The target is the DUF2750 domain-containing protein from Plesiomonas shigelloides.

Target sequence: MSQLGNDLQANLALFAAETQQTGVVWGLCQDEVDWLSMESTQFEDGEVMPFWSNEADARVHCDEEWADFVPTPIPLNLFMNEWLLTLTEDGVLLGLNWNTDLEGDELEPEAVAKLFI

Starting nanobody binder, numbered sequentially along the chain: QVQLVESGGGLVQAGDSLRLACAASGITLRYSDMGWFRQAPGKEREYIARIISVNGKTYYADSVKGRYTISRDNAKNTAYLQMNSLKPEDTANYYCAALDWLDEDADPDGFDYWGQGTQVTVSS

Predicted structure:
Amino acid sequence: MSQLGNDLQANLALFAAETQQTGVVWGLCQDEVDWLSMESTQFEDGEVMPFWSNEADARVHCDEEWADFVPTPIPLNLFMNEWLLTLTEDGVLLGLNWNTDLEGDELEPEAVAKLFI
Amino acid sequence: QVQLVESGGGLVQAGDSLRLACAASGITLRYSDMGWFRQAPGKEREYIARIISVNGKTYYADSVKGRYTISRDNAKNTAYLQMNSLKPEDTANYYCAALDWLDEDADPDGFDYWGQGTQVTVSS
């Protein structure tokens, strides 16, 4: 498994490849029910949720202010069929495979779905 | 083995309220959608309400909107249907159903597991 680097397009391609292979998307969850979301850095008043295709890549962020969050699996079937639809309805963006410095794009759910075509 | 057990049915009068419960085992509600359906004698099974895995979002059939509330308690692995302002037309067998997203073959348009039903009878 490769570490996420500064080639953000490679990180996105890895998200699609790994999740299709494992069937699992990793989000950050605390108290078993509260999924991490944050204010967009790219869009005023935007909300974004980060996800990773690999547990270890998600876990590197579970320290300091995020120490109470745990990498938590989401079945890819659930991610594609319910998460993307619900985030569309709520106007929430996704961050996919942001690197160790939390660098990466903020994507609309429709753009995320197109990665799997 | 997945098991859904409905409870809380009974005989009530028009205008009363009733709360149904659906205790689930063999699945975890965090990764499940739960639904309630009903079937009156001689009629087809009717969709009533759904609560989905993501953020507990809820959806209702027009026939019950504003009168019924679906909810869940993930810690108790139990779904609920609160029924208010009951009418004789609400008389039916009420069924709990589940879609388990941990099942690779889950059909997003359907429910894979069903309870045995609980009878609700509303007299005038």
């Amino acid at each position: 498994m490769s570490q996420l680097g500064n080639d953000l397009q490679a990180n996105l391609a890895l998200f699609a490849a790994e999740t299709q292979q494992t069937g699992v998307v990793w989000g950050l969850c605390q108290d078993e029910v509260d999924w991490l979301s944050m204010e967009s850095t790219q869009f005023e008043d935007g909300e974004v949720m980060p996800f990773w295709s690999n547990e270890a890549d998600a876990r590197v962020h579970c320290d300091e202010e995020w120490a109470d969050f745990v990498p938590t699996p989401i079945p890819l079937n659930l991610f594609m069929n319910e998460w993307l639809l619900t985030l569309t309805e709520d106007g929430v963006l996704l961050g996919l495979n942001w690197n160790t410095d939390l660098e990466g794009d903020e994507l609309e759910p429709e753009a995320v779905a197109k990665l799997f075509i | 083995q997945v098991q859904l057990v409905e409870s809380g049915g009974g005989l009530v009068q028009a205008g009363d309220s009733l709360r149904l419960a659906c205790a689930a085992s063999g699945i975890t509600l965090r990764y499940s959608d739960m639904g309630w359906f009903r079937q009156a004698p001689g009629k087809e099974r009717e969709y009533i309400a759904r609560i989905i895995s993501v953020n507990g979002k809820t959806y209702y059939a027009d026939s019950v909107k504003g009168r019924y509330t679906i909810s869940r308690d993930n810690a108790k692995n139990t779904a609920y249907l609160q029924m208010n302002s009951l009418k004789p037309e609400d008389t039916a067998n009420y069924y709990c159903a589940a879609l388990d997203w941990l099942d690779e073959d889950a059909d997003p348009d359907g429910f894979d597991y069903w309870g045995q039903g609980t009878q609700v009878t509303v007299s005038s």

All structures and effects described here come from computational prediction, and none has been measured.

The first step, L99Y+W101Y, is predicted to destabilize the complex greatly. In the binder's CDR3, Trp101 lies against target Asn77, Leu78, Asn81 and Glu82 and hydrogen-bonds to Glu82, whereas Leu99 makes no consistent contact. The variant cannot be placed reliably, but a smaller ring at 101 plausibly covers this helical surface less well.

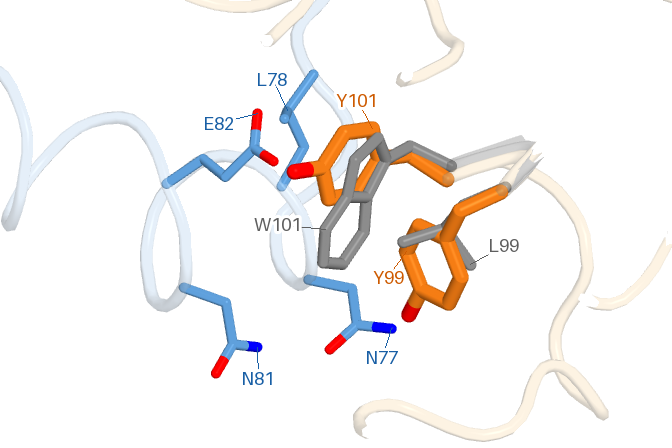
W101Y and L99Y are overlaid on the parent's pose near target Asn77, Leu78, Asn81 and Glu82, with old side chains gray, new ones orange and target residues blue. Throughout, dashed lines are the polar contacts of just the one model drawn; the description keeps to bonds found in a majority of the models.

Y31G+R50A+D103F also brings a large predicted destabilization. Tyr31 in CDR1 hydrogen-bonds to the backbone of target Pro73 and rests on Pro75, while binder Arg50 and Asp103 only graze the target. No dependable pose emerges. Removing the tyrosine is the likeliest cause, since aromatic rings pair well with proline.

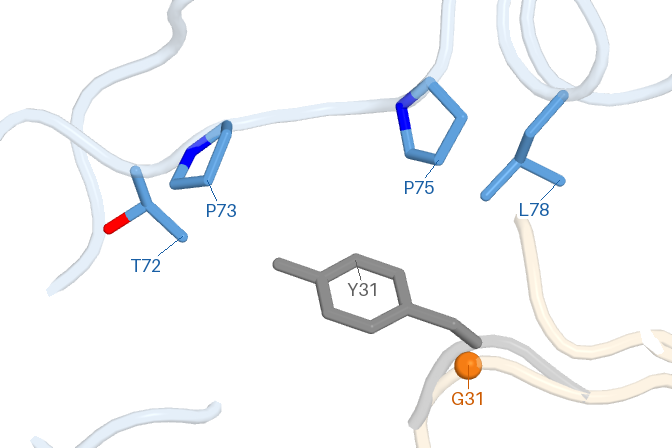
Y31G is overlaid on the parent's pose beside target Pro73 and Pro75.

V54S+N55L+L102I is predicted to stabilize the complex, and the variant becomes the parent sequence for the next step. In CDR2, Ser54 keeps valine's contacts with target Glu82, Trp83 and Thr86 and adds hydrogen bonds to Glu82. Where Asn55 had no steady partner, Leu55 reaches target Trp35, Met49, Trp83 and Thr86. Covering this largely nonpolar patch, together with the new bonds, probably outweighs the lost contacts of binder residue 102 with target Pro75 and binder Pro108 with target Asn81.

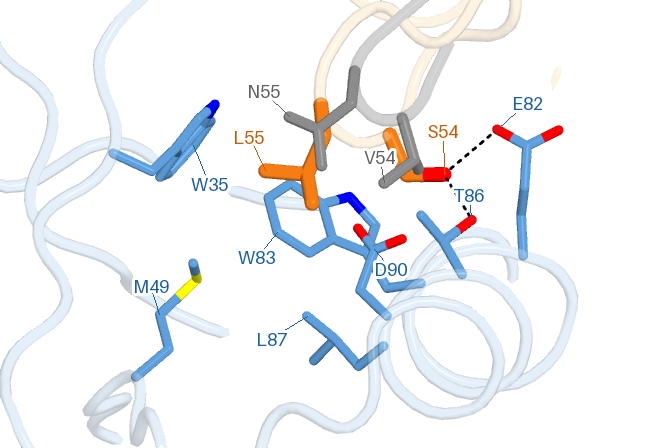
V54S and N55L appear with target Trp35, Met49, Glu82, Trp83 and Thr86.

With Y31K+S53M, the modelled complex is much less stable. Lysine removes the ring that lay on target Pro73 and Pro75. Methionine may crowd the spot where binder Ser53 touches target Leu78 and bonds through its backbone to Glu82, although the variant's placement is uncertain.

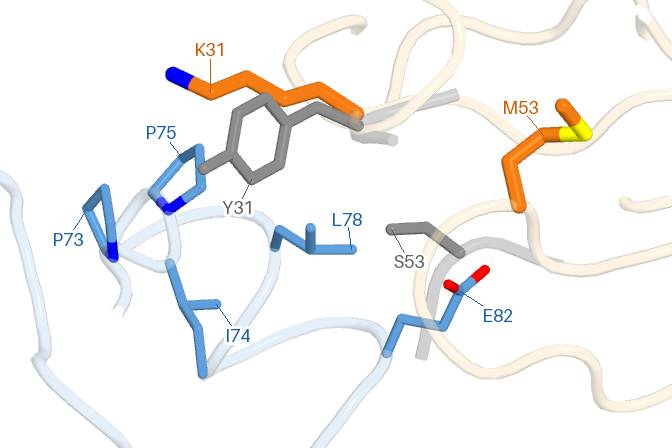
Y31K and S53M are superimposed on the parent's pose near target Pro73, Pro75, Leu78 and Glu82.

T28K+R30F stabilizes the predicted complex, and both mutations enter the parent sequence. Binder Arg30 formed a salt bridge with target Glu32 and a hydrogen bond to its backbone; Phe30 instead lies against target Glu32, Trp35 and Thr72. Position 28 has no steady contact before or after, and binder Trp101 loses its hydrogen bond to target Glu82. Aromatic packing may be worth more here than an ion pair that competes with water.

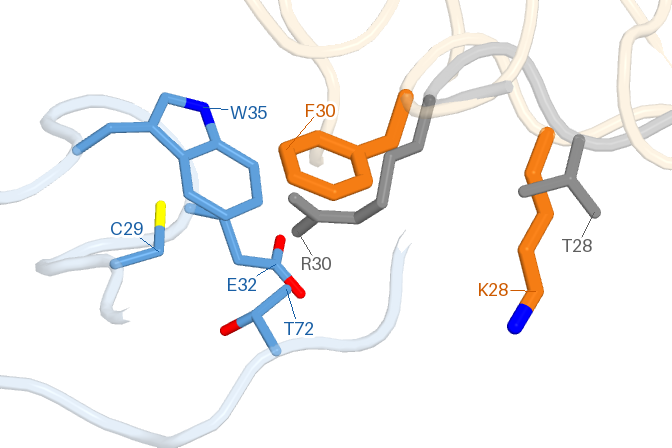
R30F and T28K are shown with target Glu32, Trp35 and Thr72.

Y31L+L55F is predicted to destabilize the complex. Phe55 extends leucine's contacts with target Trp83 and Thr86 to Trp35, Met49 and Leu87. Leu31, however, keeps only target Pro75 and cannot make tyrosine's hydrogen bond, and binder Tyr59 loses its bond to target Glu89. Wider packing and new polar contacts elsewhere apparently do not compensate.

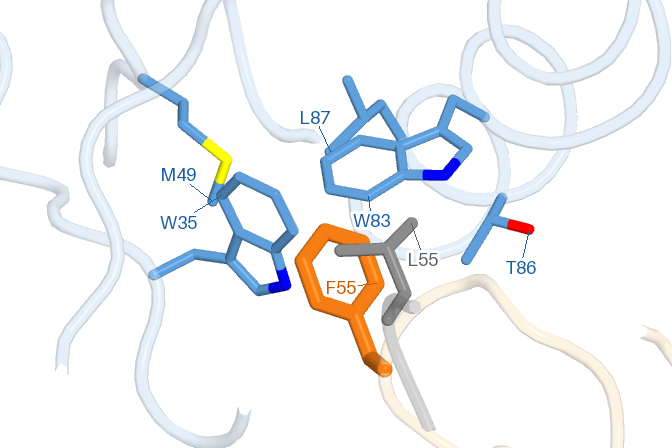
L55F is drawn among target Trp35, Met49, Trp83, Thr86 and Leu87.

A large loss of stability is predicted for Y31H+D33S+S54A. D33S removes a negative charge near target Glu82, which ought to ease repulsion. Yet the step also shrinks the ring on the target prolines and takes the hydroxyl from binder Ser54, now beside target Trp35 and Trp83. Without a reliable pose, the cause stays open.

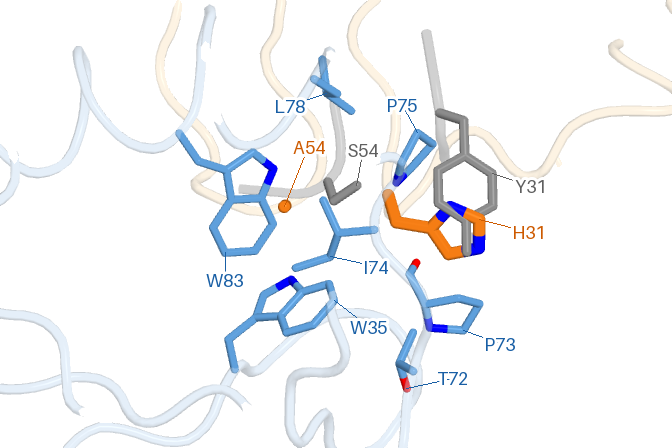
S54A and Y31H appear with target Trp35, Pro73, Pro75 and Trp83.

Y31F+D33R+S53K is likewise expected to destabilize the complex severely. Phenylalanine retains the ring but lacks the hydroxyl to bond with target Pro73. Two long cationic side chains might complement target Glu82, but may not fit where aspartate and serine sat. The modelled pose is too uncertain to tell.

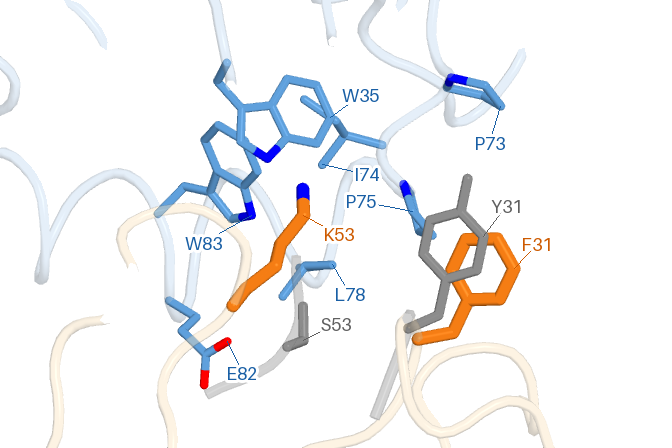
Y31F and S53K are overlaid on the parent's pose near target Pro73, Pro75, Leu78 and Glu82.

S54A+D103L sharply destabilizes the modelled complex. Ala54 preserves serine's contacts with target Trp35 and Trp83, and Leu103 gives up only a glancing touch on target Asn77. The backbone bond from binder Ser53 to target Glu82 disappears, but the contacts hardly explain so large an effect.

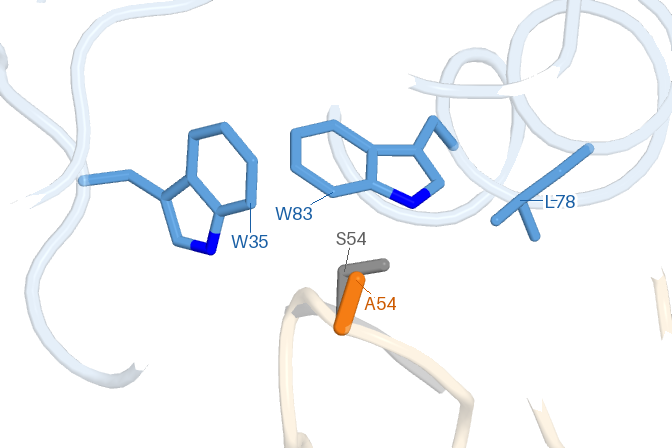
S54A is shown beside target Trp35, Leu78 and Trp83.

For I52L+S54P, the prediction is again strong destabilization. Leu52 keeps isoleucine's contact with target Glu82 but not Thr86, Pro54 shifts its packing from target Trp35 to Leu78, and binder Ser53 loses both target Leu78 and Glu82. Proline restricts the backbone and has no amide hydrogen, so it may distort this turn.

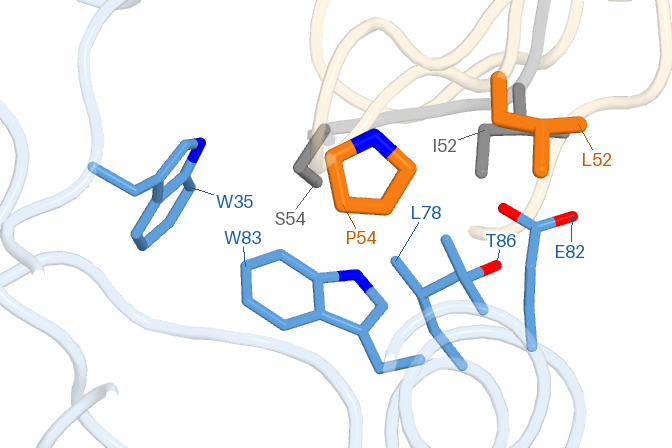
S54P and I52L are drawn with target Trp35, Leu78, Glu82, Trp83 and Thr86.

I52L+G110D is predicted to stabilize the complex and is carried into the parent sequence. Leu52 again touches only target Glu82, and position 110 still has no steady contact. Elsewhere, binder Ser54 gains a hydrogen bond to target Thr86, framework Asn74 bonds to the backbone of target Glu32, and binder Lys57 trades its salt bridge with target Glu89 for packing. The benefit may therefore be indirect. Because Leu52 is tolerated here, proline looks responsible for the preceding loss.

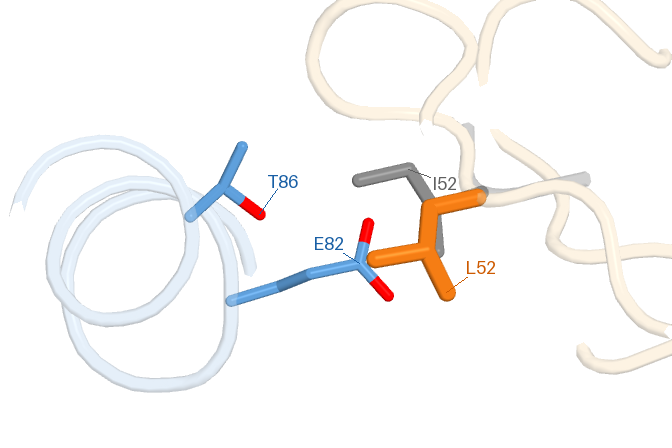
I52L appears next to target Glu82 and Thr86.

F30G+Y31I+A106F greatly destabilizes the computed complex. Gly30 abandons target Glu32, Trp35 and Thr72, while Ile31 touches target Pro75 and Leu78 but loses the bond to Pro73. Phe106 makes fuller contact with target Asn77 than alanine did, seemingly a poor exchange for both CDR1 rings.

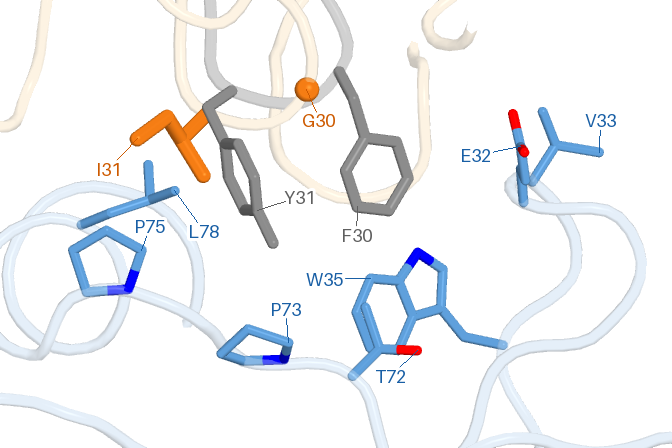
Y31I and F30G are shown with target Glu32, Trp35, Thr72, Pro73 and Pro75.

Restoring two starting residues with F30R+L52I carries a large predicted cost in stability. Arg30 regains its salt bridge to target Glu32 but gives up the ring's packing, whereas Ile52 contacts target Glu82 as leucine did. This supports a preference for phenylalanine at 30, though the step does not isolate it.

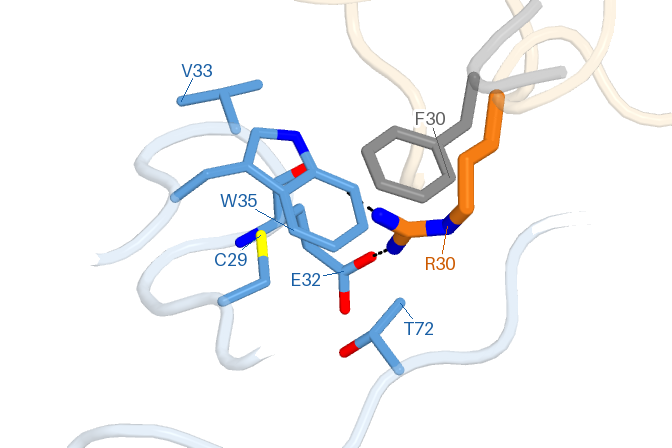
F30R is drawn beside target Glu32, Trp35 and Thr72.

Y31L+K57R is predicted to destabilize the complex strongly. Arg57 forms salt bridges with target Glu89 and Asp90, where lysine bridged only Asp90, but it loses the packing on Thr86 and Glu89. Leu31 merely brushes the target prolines and makes no hydrogen bond, probably the greater loss.

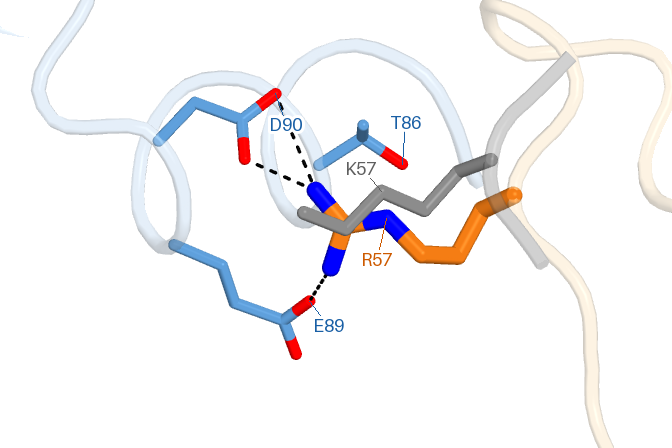
K57R appears with target Thr86, Glu89 and Asp90.

After D33E+S54G, the modelled complex is far less stable. Glu33 leaves a negative charge near target Glu82. Gly54 makes a backbone bond to target Trp35 but forfeits serine's packing and its hydrogen bonds to target Glu82 and Thr86, and it may also loosen the loop.

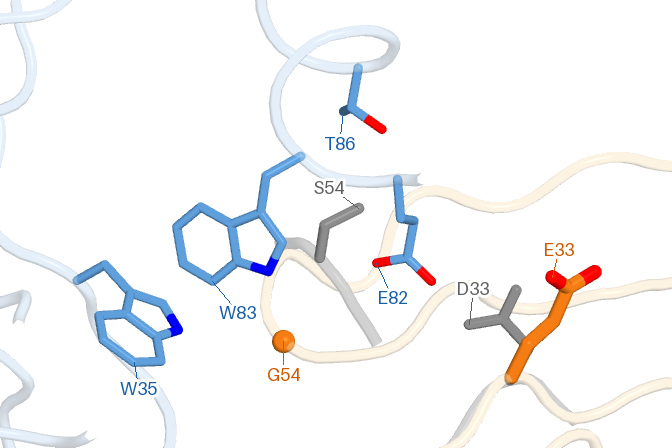
S54G and D33E are shown near target Trp35, Glu82, Trp83 and Thr86.

Severe destabilization is also predicted for F30L+S54P+L55K, which yields no trustworthy pose. The step removes the ring beside target Trp35, replaces the serine bonded to target Glu82 and Thr86, and puts a charge where binder Leu55 met the target's tryptophans. Any of these could contribute.

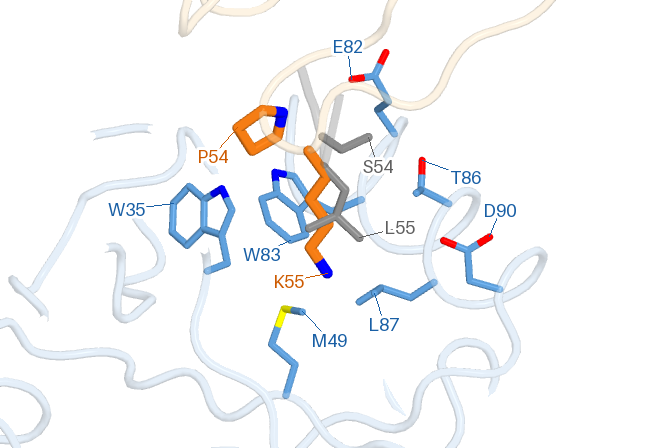
S54P and L55K are superimposed on the parent's pose near target Trp35, Glu82, Trp83 and Thr86.

S54I+L55F destabilizes the predicted complex. Ile54 touches only target Trp83 and lacks serine's hydrogen bonds, while Phe55 gains target Met49 and Leu87 but leaves Trp35. Added nonpolar bulk seems not to make up for the polar contacts.

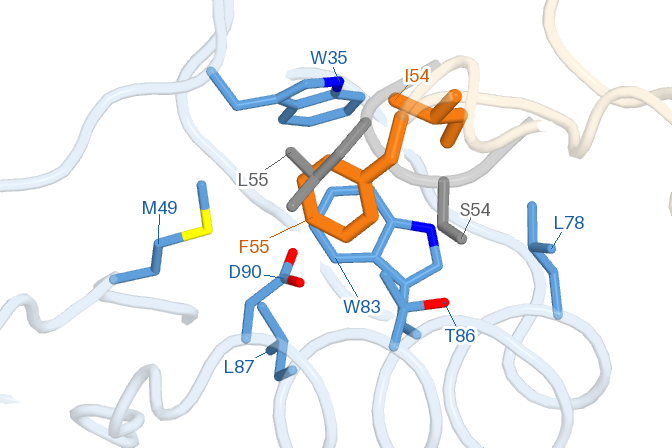
L55F and S54I are drawn among target Trp35, Met49, Trp83, Thr86 and Leu87.

K57R+E104P is expected to destabilize the complex as well. Arg57 keeps lysine's contacts and adds a salt bridge to target Glu89, and Pro104, like glutamate, only skims target Asn77. Binder Ser54 loses its packing on target Thr86, but the contacts offer no clear explanation.

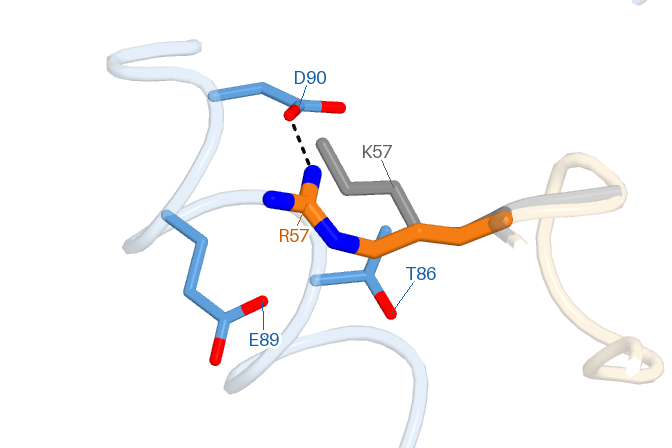
K57R is shown beside target Thr86, Glu89 and Asp90.

The best design carries T28K+R30F+I52L+V54S+N55L+L102I+G110D. Its interface is modelled with confidence, and its complex is predicted to be far more stable than the starting one.

Final sequence: QVQLVESGGGLVQAGDSLRLACAASGIKLFYSDMGWFRQAPGKEREYIARILSSLGKTYYADSVKGRYTISRDNAKNTAYLQMNSLKPEDTANYYCAALDWIDEDADPDDFDYWGQGTQVTVSS

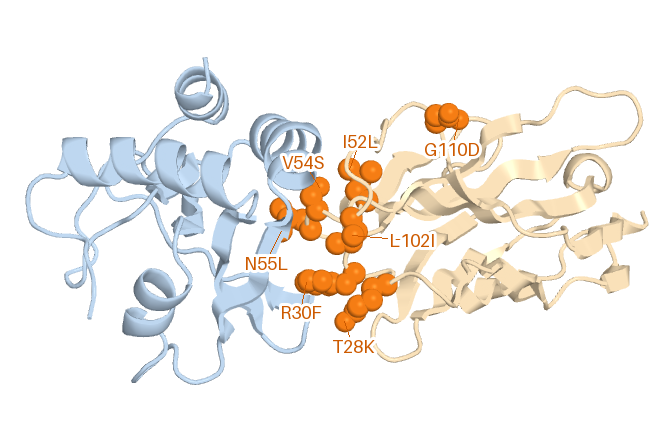
The whole final complex shows the target in pale blue and the binder in pale orange, with side chains that differ from the start as orange spheres.

For this target, the predictions favor aromatic side chains at three binder positions: Phe30 against target Glu32, Trp35 and Thr72; Tyr31 on target Pro73 and Pro75, with a hydrogen bond to the Pro73 backbone; and Trp101 across target Asn77, Leu78, Asn81 and Glu82. In CDR2 they favor small serines at 53 and 54 that hydrogen-bond to the target helix, flanked by Leu52 on target Glu82 and Leu55 on target Trp35, Trp83 and Thr86. Binder Lys57 and Tyr59 complement the acidic target residues Glu89 and Asp90.

Since mutations always come in groups, these preferences are inferences. The predictions argue against replacing Tyr31 or Trp101, lengthening residue 53, exchanging Ser54 for glycine, proline or a nonpolar residue, and making residue 55 bulkier or charged. Variants that add a salt bridge through Arg57 or wider packing through Phe55 are predicted to be less stable, so extra contacts alone are a poor guide.